User: The target is a DUF5830 family protein from an unclassified Haladaptatus, possibly a single domain of it.

Target sequence: MPTRDTVELGVELLSKLELEELTLAEAIDRIETITTNPATTREILDIAEMRGVIERDGTLLRPQSGNYVKFESEVVTKEGEFTCRRCNAAITTGYFIKMQAGELGPFGSSCIRKVTGRD

Starting minibinder: MTKEEMEKKAKELVEAMKKDDEFMSQMNEVMKDGKTINIHGPPSYSVSRFLIQDYVYENNPEIRNSDMSEEEKYEFFKILTDLFIEEIKKLQ

Predicted structure:
Amino acid sequence: MPTRDTVELGVELLSKLELEELTLAEAIDRIETITTNPATTREILDIAEMRGVIERDGTLLRPQSGNYVKFESEVVTKEGEFTCRRCNAAITTGYFIKMQAGELGPFGSSCIRKVTGRD
Amino acid sequence: MTKEEMEKKAKELVEAMKKDDEFMSQMNEVMKDGKTINIHGPPSYSVSRFLIQDYVYENNPEIRNSDMSEEEKYEFFKILTDLFIEEIKKLQ
Repeated sequence: MPTRDTVELGVELLSKLELEELTLAEAIDRIETITTNPATTREILDIAEMRGVIERDGTLLRPQSGNYVKFESEVVTKEGEFTCRRCNAAITTGYFIKMQAGELGPFGSSCIRKVTGRD
Repeated sequence: MTKEEMEKKAKELVEAMKKDDEFMSQMNEVMKDGKTINIHGPPSYSVSRFLIQDYVYENNPEIRNSDMSEEEKYEFFKILTDLFIEEIKKLQ
């Protein structure tokens, strides 16, 4: 199980959120597009906090990076038959986020905005 | 730990959690949030499990440092979270 790659992908996603603040539930929702394993979810949040990617105050989190996903260069679309990783809907255009730690997706167009916080 | 030992310990921890007013207030807010933003399970369960583990490890370092395997820890926190959620629903 390559949990290191999964953890790095999760931490990188949190570093790229276009949000000043989110709840723990909102963060876990986004992490669950990567993993539903509780130990891995905790490791992602712990490492993100240790690295200063987020600040945590109880159930509130504040992303610290400001290095948002650049949709024109870091999002790739593919045509096909996909299941959105956030909402499980059938989609014909899949949106994928290219990050240093790997590729995350597919998402529908509204779900990729929600995952990244651009909505 | 055997399953019976996990269940006994889980009951003790639920009673301690029910007596912690700040923890209970936090958990009640989590469980009242009916808005779901993902499909991998209700957010209230995932957040509850996360917060319960925080509480247990902060207040029971012997569990944090125990010789339980990862599989045993997974099972224990599942048992504990399920029991806590059942007990909270009875308080409604």

Reply: All structures here are computed, and every statement about binding rests on a prediction for the interface, not on a measurement.

User: The first design is I39H/L51Y. In the starting binder, loop residue I39 lies against target R86, C87 and N88, and L51, in the third helix, rests on target L24 and T59. How does it compare?

Reply: The pair is predicted to weaken binding, so the starting design remains the reference. No reliable binding pose emerges, which leaves the new contacts unknown. Both substitutions replace an aliphatic side chain with a more polar ring. Tyrosine may be too bulky beside target L24, but either change could be responsible.

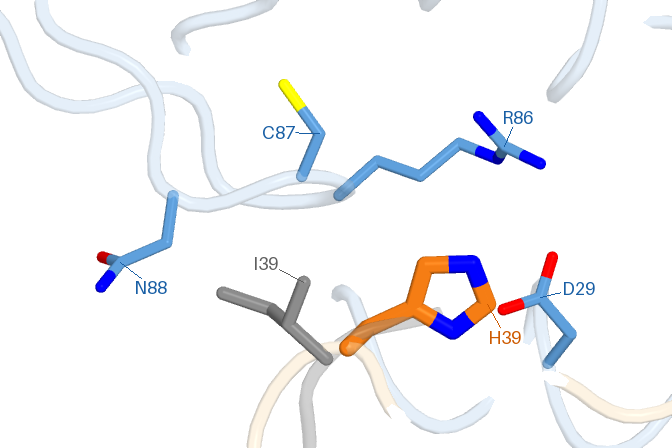
Binder I39H, laid onto the starting pose near target D29, R86, C87 and N88, with the old side chain gray, the new one orange and target residues blue. Dashes in these pictures mark polar contacts in a single prediction; some don't hold up in repeat predictions, and the text doesn't count them.

User: What about N38R/L51F? Binder N38, in the loop, hydrogen-bonds to target E32 and, through its backbone, to target D29. L51 is again the leucine on target L24 and T59.

Reply: This design is strongly disfavored by the calculation and cannot be placed with confidence. Arginine might seem suited to acidic neighbors, but its length could disrupt the close hydrogen bonding of asparagine. Another aromatic ring at binder position 51 also suggests crowding, though neither effect is isolated.

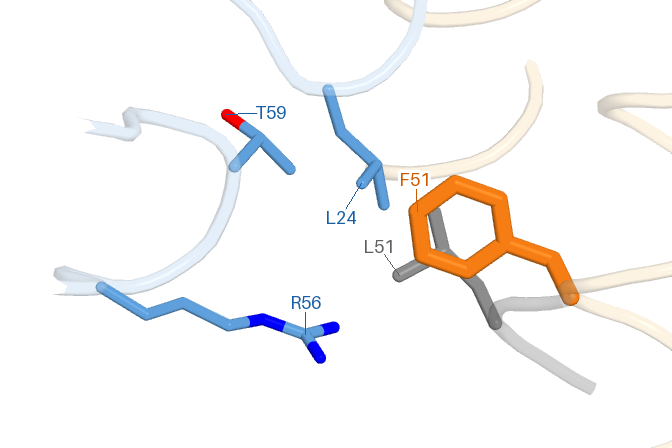
Binder L51F with target L24, R56 and T59.

User: Next is I39Y/H40N/F50M. Binder I39 meets target R86, C87 and N88, while H40 touches target T36 and hydrogen-bonds to the backbone of target E32. F50, in the third helix, sits among target L24, I28, R42, L45 and R56.

Reply: The modelled interface deteriorates, and the pose becomes uncertain. Asparagine may not reproduce the histidine's hydrogen bond, and flexible methionine may fit the largely hydrophobic patch less firmly than a rigid side chain. The loss cannot be assigned to any one substitution.

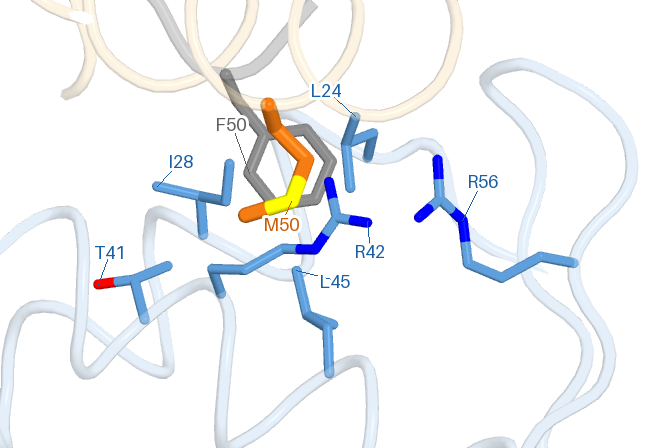
Binder F50M with target L24, I28, T41, R42, L45 and R56.

User: And F50I alone, replacing that same phenylalanine among target L24, I28, R42, L45 and R56?

Reply: It is computed to be favorable and becomes the reference. Binder I50 keeps target L24, R42 and L45 but no longer packs against I28 or R56. Binder V47 now reaches target I28, while binder Y74 eases away from target P38. The gain belongs to this substitution alone, and a plausible reading is that a compact, branched hydrophobe fills the patch while letting the helix settle better.

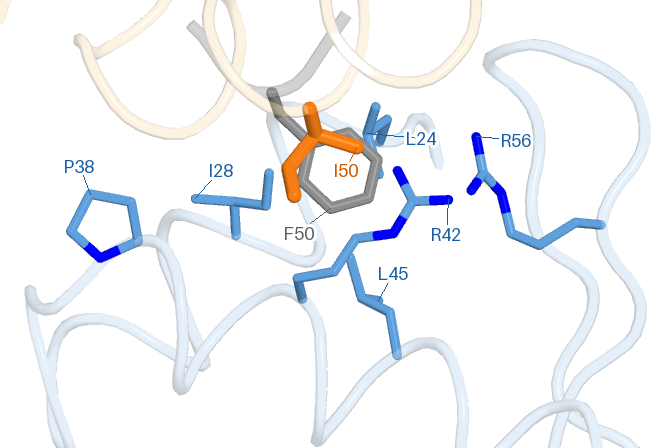
Binder F50I with target L24, I28, P38, R42, L45 and R56.

User: From there, consider N38D/S44A/I50A. Binder N38 contacts target D29, S44 in the third helix has no lasting partner, and I50 lies on target L24, R42 and L45.

Reply: Together they are expected to reduce affinity sharply, with no dependable pose. Alanine probably leaves the hydrophobic patch underfilled, and aspartate brings a negative charge close to target D29. Either could account for the result.

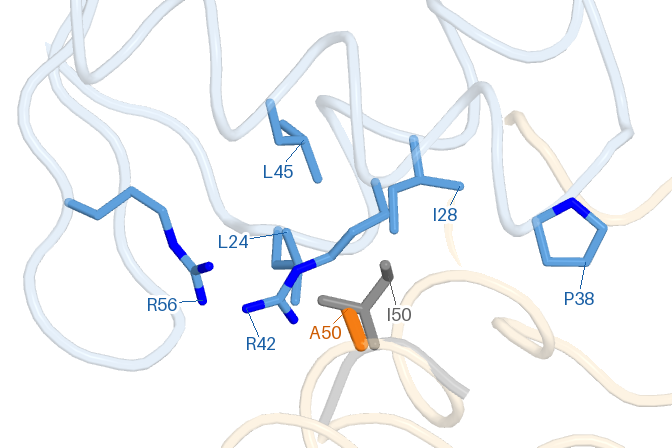
Binder I50A, laid onto the reference pose, with target L24, I28, P38, R42, L45 and R56.

User: What happens with V47I/D54Q? Both are in the binder's third helix, where V47 touches target A25 and I28, and D54 forms salt bridges with target R42 and R56.

Reply: The calculation strongly disfavors the pair and finds no convincing placement. Glutamine can hydrogen-bond, but it lacks the charge that complements those arginines. The extra carbon of isoleucine may also crowd target A25 and I28.

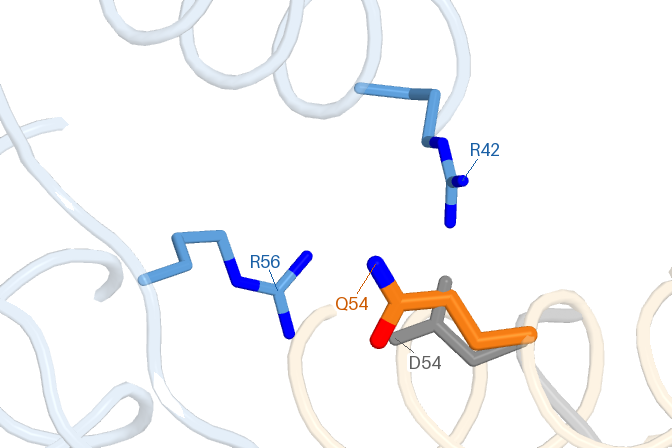
Binder D54Q, laid onto the reference pose, with target R42 and R56.

User: How about D33Y/R49K? Binder D33, in the second helix, makes no steady contact, and R49, in the third, lies against target P38.

Reply: Binding is predicted to weaken greatly, and the pose is unresolved. Lysine keeps the charge but loses the flat guanidinium group, which may lie well against proline. Tyrosine adds bulk near target T23 and E26. The old contacts alone do little to explain a loss this large.

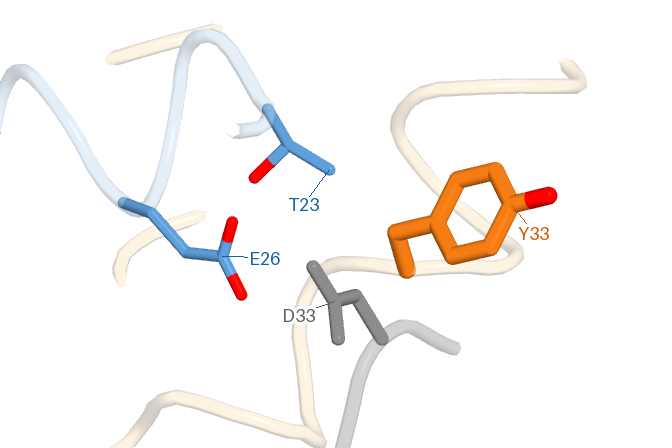
Binder D33Y with target T23 and E26.

User: Now E29K/Y74N. Binder E29, in the second helix, has no regular target partner, and Y74, in the fifth, only grazes target N37, P38 and A39.

Reply: The modelled interface improves, and both substitutions carry forward. Binder K29 still makes no steady contact, N74 just brushes target A39, and binder N38 stops packing on target D29. These contacts do not explain the gain. Less negative charge facing an acidic target could help, but that is conjecture.

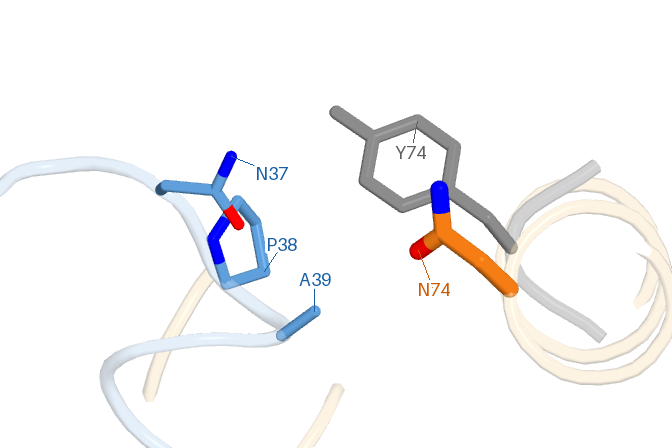
Binder Y74N with target N37, P38 and A39.

User: G41D/I50A/Q53S changes the binder's third helix. G41 lightly touches target E32, I50 occupies the patch of target L24, R42 and L45, and Q53 leans on target R42. What is the prediction?

Reply: It is computed to be highly unfavorable, with no trustworthy pose. Both designs with alanine at binder position 50 fare badly, consistent with a need for more hydrophobic bulk there. However, aspartate could also repel target E32, and serine may be too short to reach target R42.

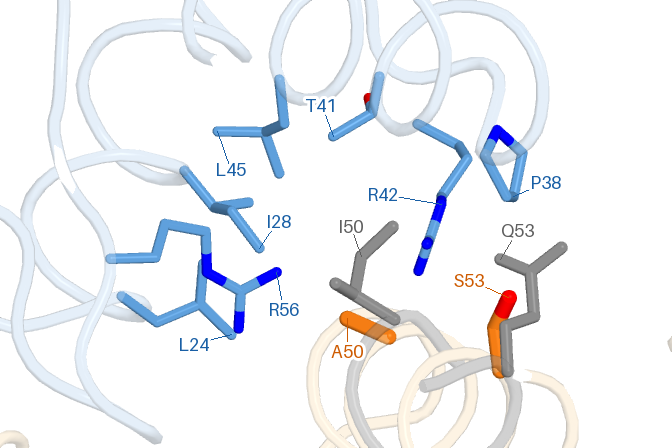
Binder I50A and Q53S, laid onto the reference pose, with target residues including L24, I28, R42 and L45.

User: In the same helix, what of P43V/D54N/Y57V? Binder P43 has no steady contact, D54 pairs with target R42 and R56, and Y57 skims target R42.

Reply: Affinity is expected to fall steeply, and the binder has no well-defined position. Asparagine is nearly the shape of aspartate but neutral, so lost charge pairing is a likely cause. Replacing proline near the start of the helix could also alter the local backbone.

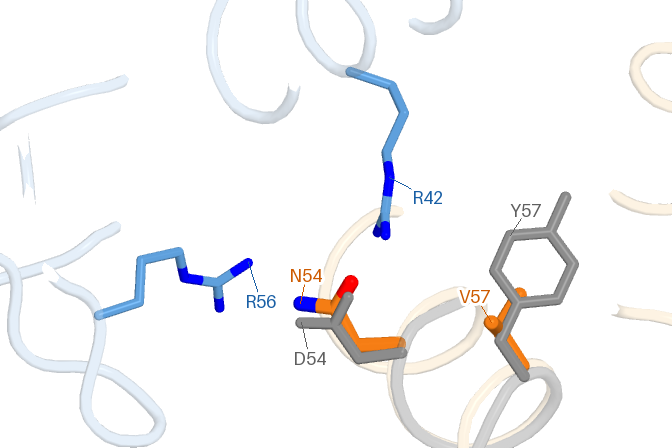
Binder D54N and Y57V, laid onto the reference pose, with target R42 and R56.

User: And I39T/D54S? Binder I39 now rests on target R86 and C87, and D54 has its salt bridges to target R42 and R56.

Reply: The modelled interface deteriorates severely, again without a reliable pose. Glutamine, asparagine and serine at binder position 54 all accompany large predicted losses. Each comes with other changes, but the pattern points to the negative charge as important.

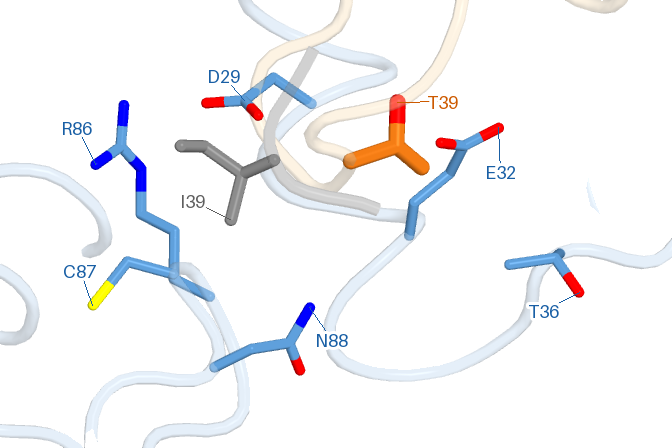
Binder I39T, laid onto the reference pose, with target residues including R86, C87 and N88.

User: What does L51I/R64E do? Binder L51 contacts target L24 and T59, while R64, in the fourth helix, has no steady partner.

Reply: Predicted binding is essentially unchanged, so the reference stays. Binder I51 retains target L24 and T59, and E64 makes no lasting contact. Set beside the tyrosine and phenylalanine designs, this suggests that position 51 accepts a leucine-sized aliphatic group more readily than a ring.

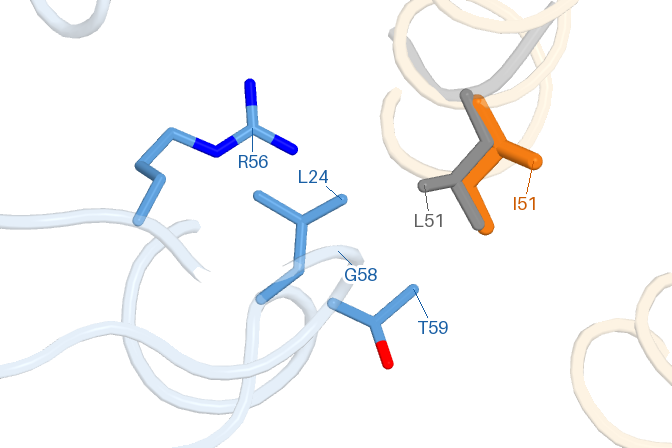
Binder L51I with target L24, R56, G58 and T59.

User: Take D33E/P42S/V47A. Binder D33 and P42, the latter early in the third helix, lack steady contacts, and V47 sits on target L24, A25 and I28.

Reply: This combination is favored by the calculation and becomes the reference. Binder E33 reaches target T23 and hydrogen-bonds to it, despite the like charge of nearby target E26. Binder S42 brushes target E32, and A47 keeps target L24 and A25. Elsewhere, binder P43 now meets target D29, and binder Q53 hydrogen-bonds to target R42. Glutamate's longer reach and a closer approach allowed by alanine could both contribute.

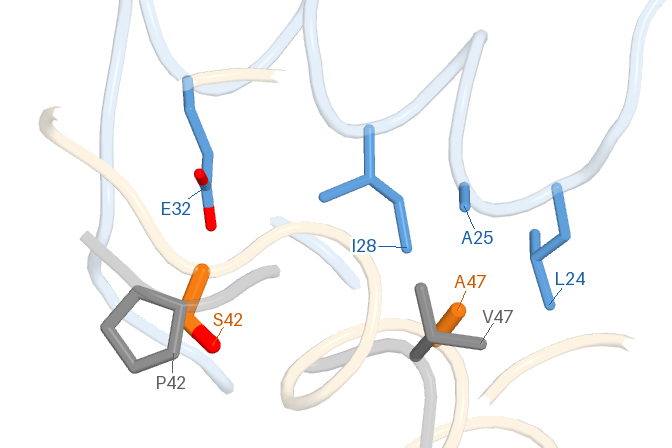
Binder V47A and P42S with target L24, A25, I28 and E32.

User: What about S46M/K78R? Binder S46, in the third helix, touches target I28 and hydrogen-bonds to target E32. K78, in the fifth, makes no steady contact.

Reply: The pair is predicted to strengthen binding, and both are kept. Binder M46 gives up the hydrogen bond but spans target I28 and P38, while R78 has no partner. Binder L51 loses target T59, and binder R64 comes near the similarly charged target R42. Added nonpolar packing by methionine is the likelier source of the gain, although it is not tested alone.

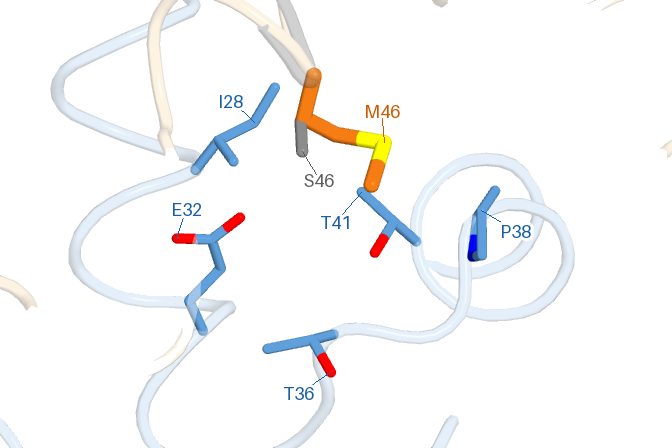
Binder S46M with target I28, E32, T36, P38 and T41.

User: Then E33I/I37L/A47Q. Binder E33 hydrogen-bonds to target T23, loop residue I37 just reaches target R86, and A47 lies against target L24 and A25.

Reply: A large drop in affinity is expected, and no confident placement results. Isoleucine cannot make the side-chain hydrogen bond to target T23, and glutamine puts a longer, polar group where alanine fits closely. Crowding at binder position 47 would agree with the earlier isoleucine and alanine designs, though all involve other substitutions.

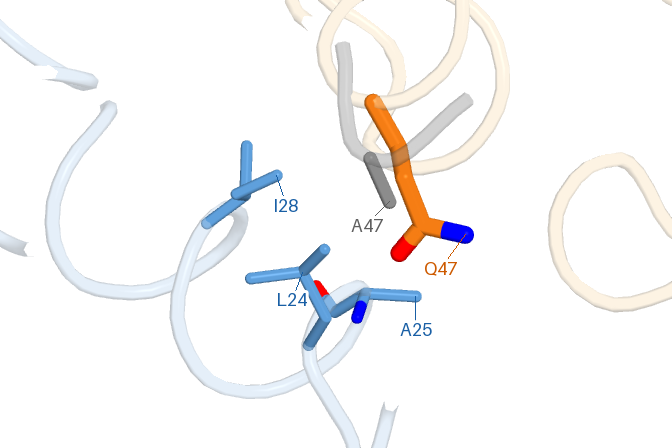
Binder A47Q with target L24, A25 and I28.

User: How does I39G/Q53E/K73R fare? Binder I39 now touches target N88, Q53 hydrogen-bonds to target R42, and K73, in the fifth helix, has no steady contact.

Reply: It is computed to be favorable and becomes the reference. Binder E53 forms a salt bridge with target R42, and binder R64 no longer sits close to that arginine. Neither G39 nor R73 holds a target contact, but binder I37 now packs on target A25, E26 and D29. The added charge pairing may help, and glycine may let the loop rearrange in a way that histidine, tyrosine or threonine would not.

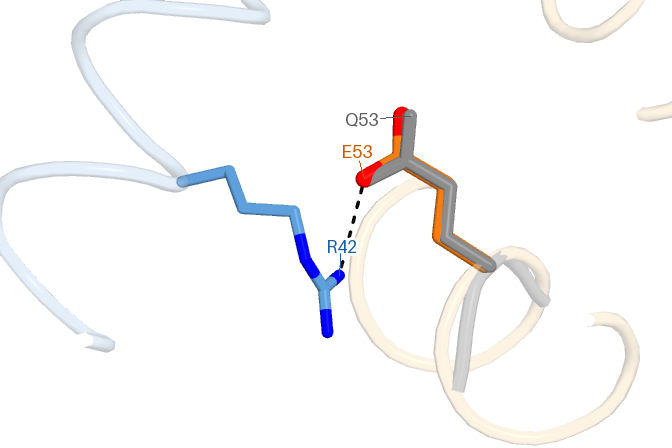
Binder Q53E with target R42.

User: Which design is best overall, and what does this target want from a binder?

Reply: That last design is best, with a confidently modelled interface and far stronger predicted binding than the start. It carries E29K/D33E/I39G/P42S/S46M/V47A/F50I/Q53E/K73R/Y74N/K78R.

Final sequence: MTKEEMEKKAKELVEAMKKDDEFMSQMNKVMKEGKTINGHGSPSYMASRILIEDYVYENNPEIRNSDMSEEERNEFFRILTDLFIEEIKKLQ

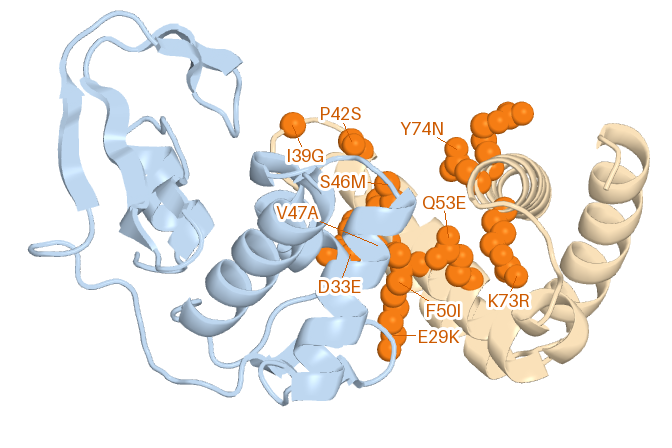
The whole final complex, with the target pale blue, the binder pale orange and side chains that differ from the start as orange spheres.

The predictions favor a third helix that covers the target's nonpolar surface with well-sized side chains: isoleucine at binder position 50 against target L24, R42 and L45, methionine at 46 across target I28 and P38, alanine at 47 against target L24 and A25, and leucine or isoleucine at 51. Beside these, they favor acidic binder residues, with D54 pairing with target R42 and R56, and E53 with target R42.

Around that core, binder E33 hydrogen-bonds to target T23, S42 to target E32, and N38 to the backbone of target R86. Binder I37 and P43 pack near target A25 and D29, and binder R49 rests on target P38.

The predictions argue against a neutral residue at binder position 54, alanine at 50, aromatic rings at 51, anything larger than valine at 47, and bulky hydrophobes at 33. Only F50I is tested alone, so the other preferences are inferred from combined substitutions.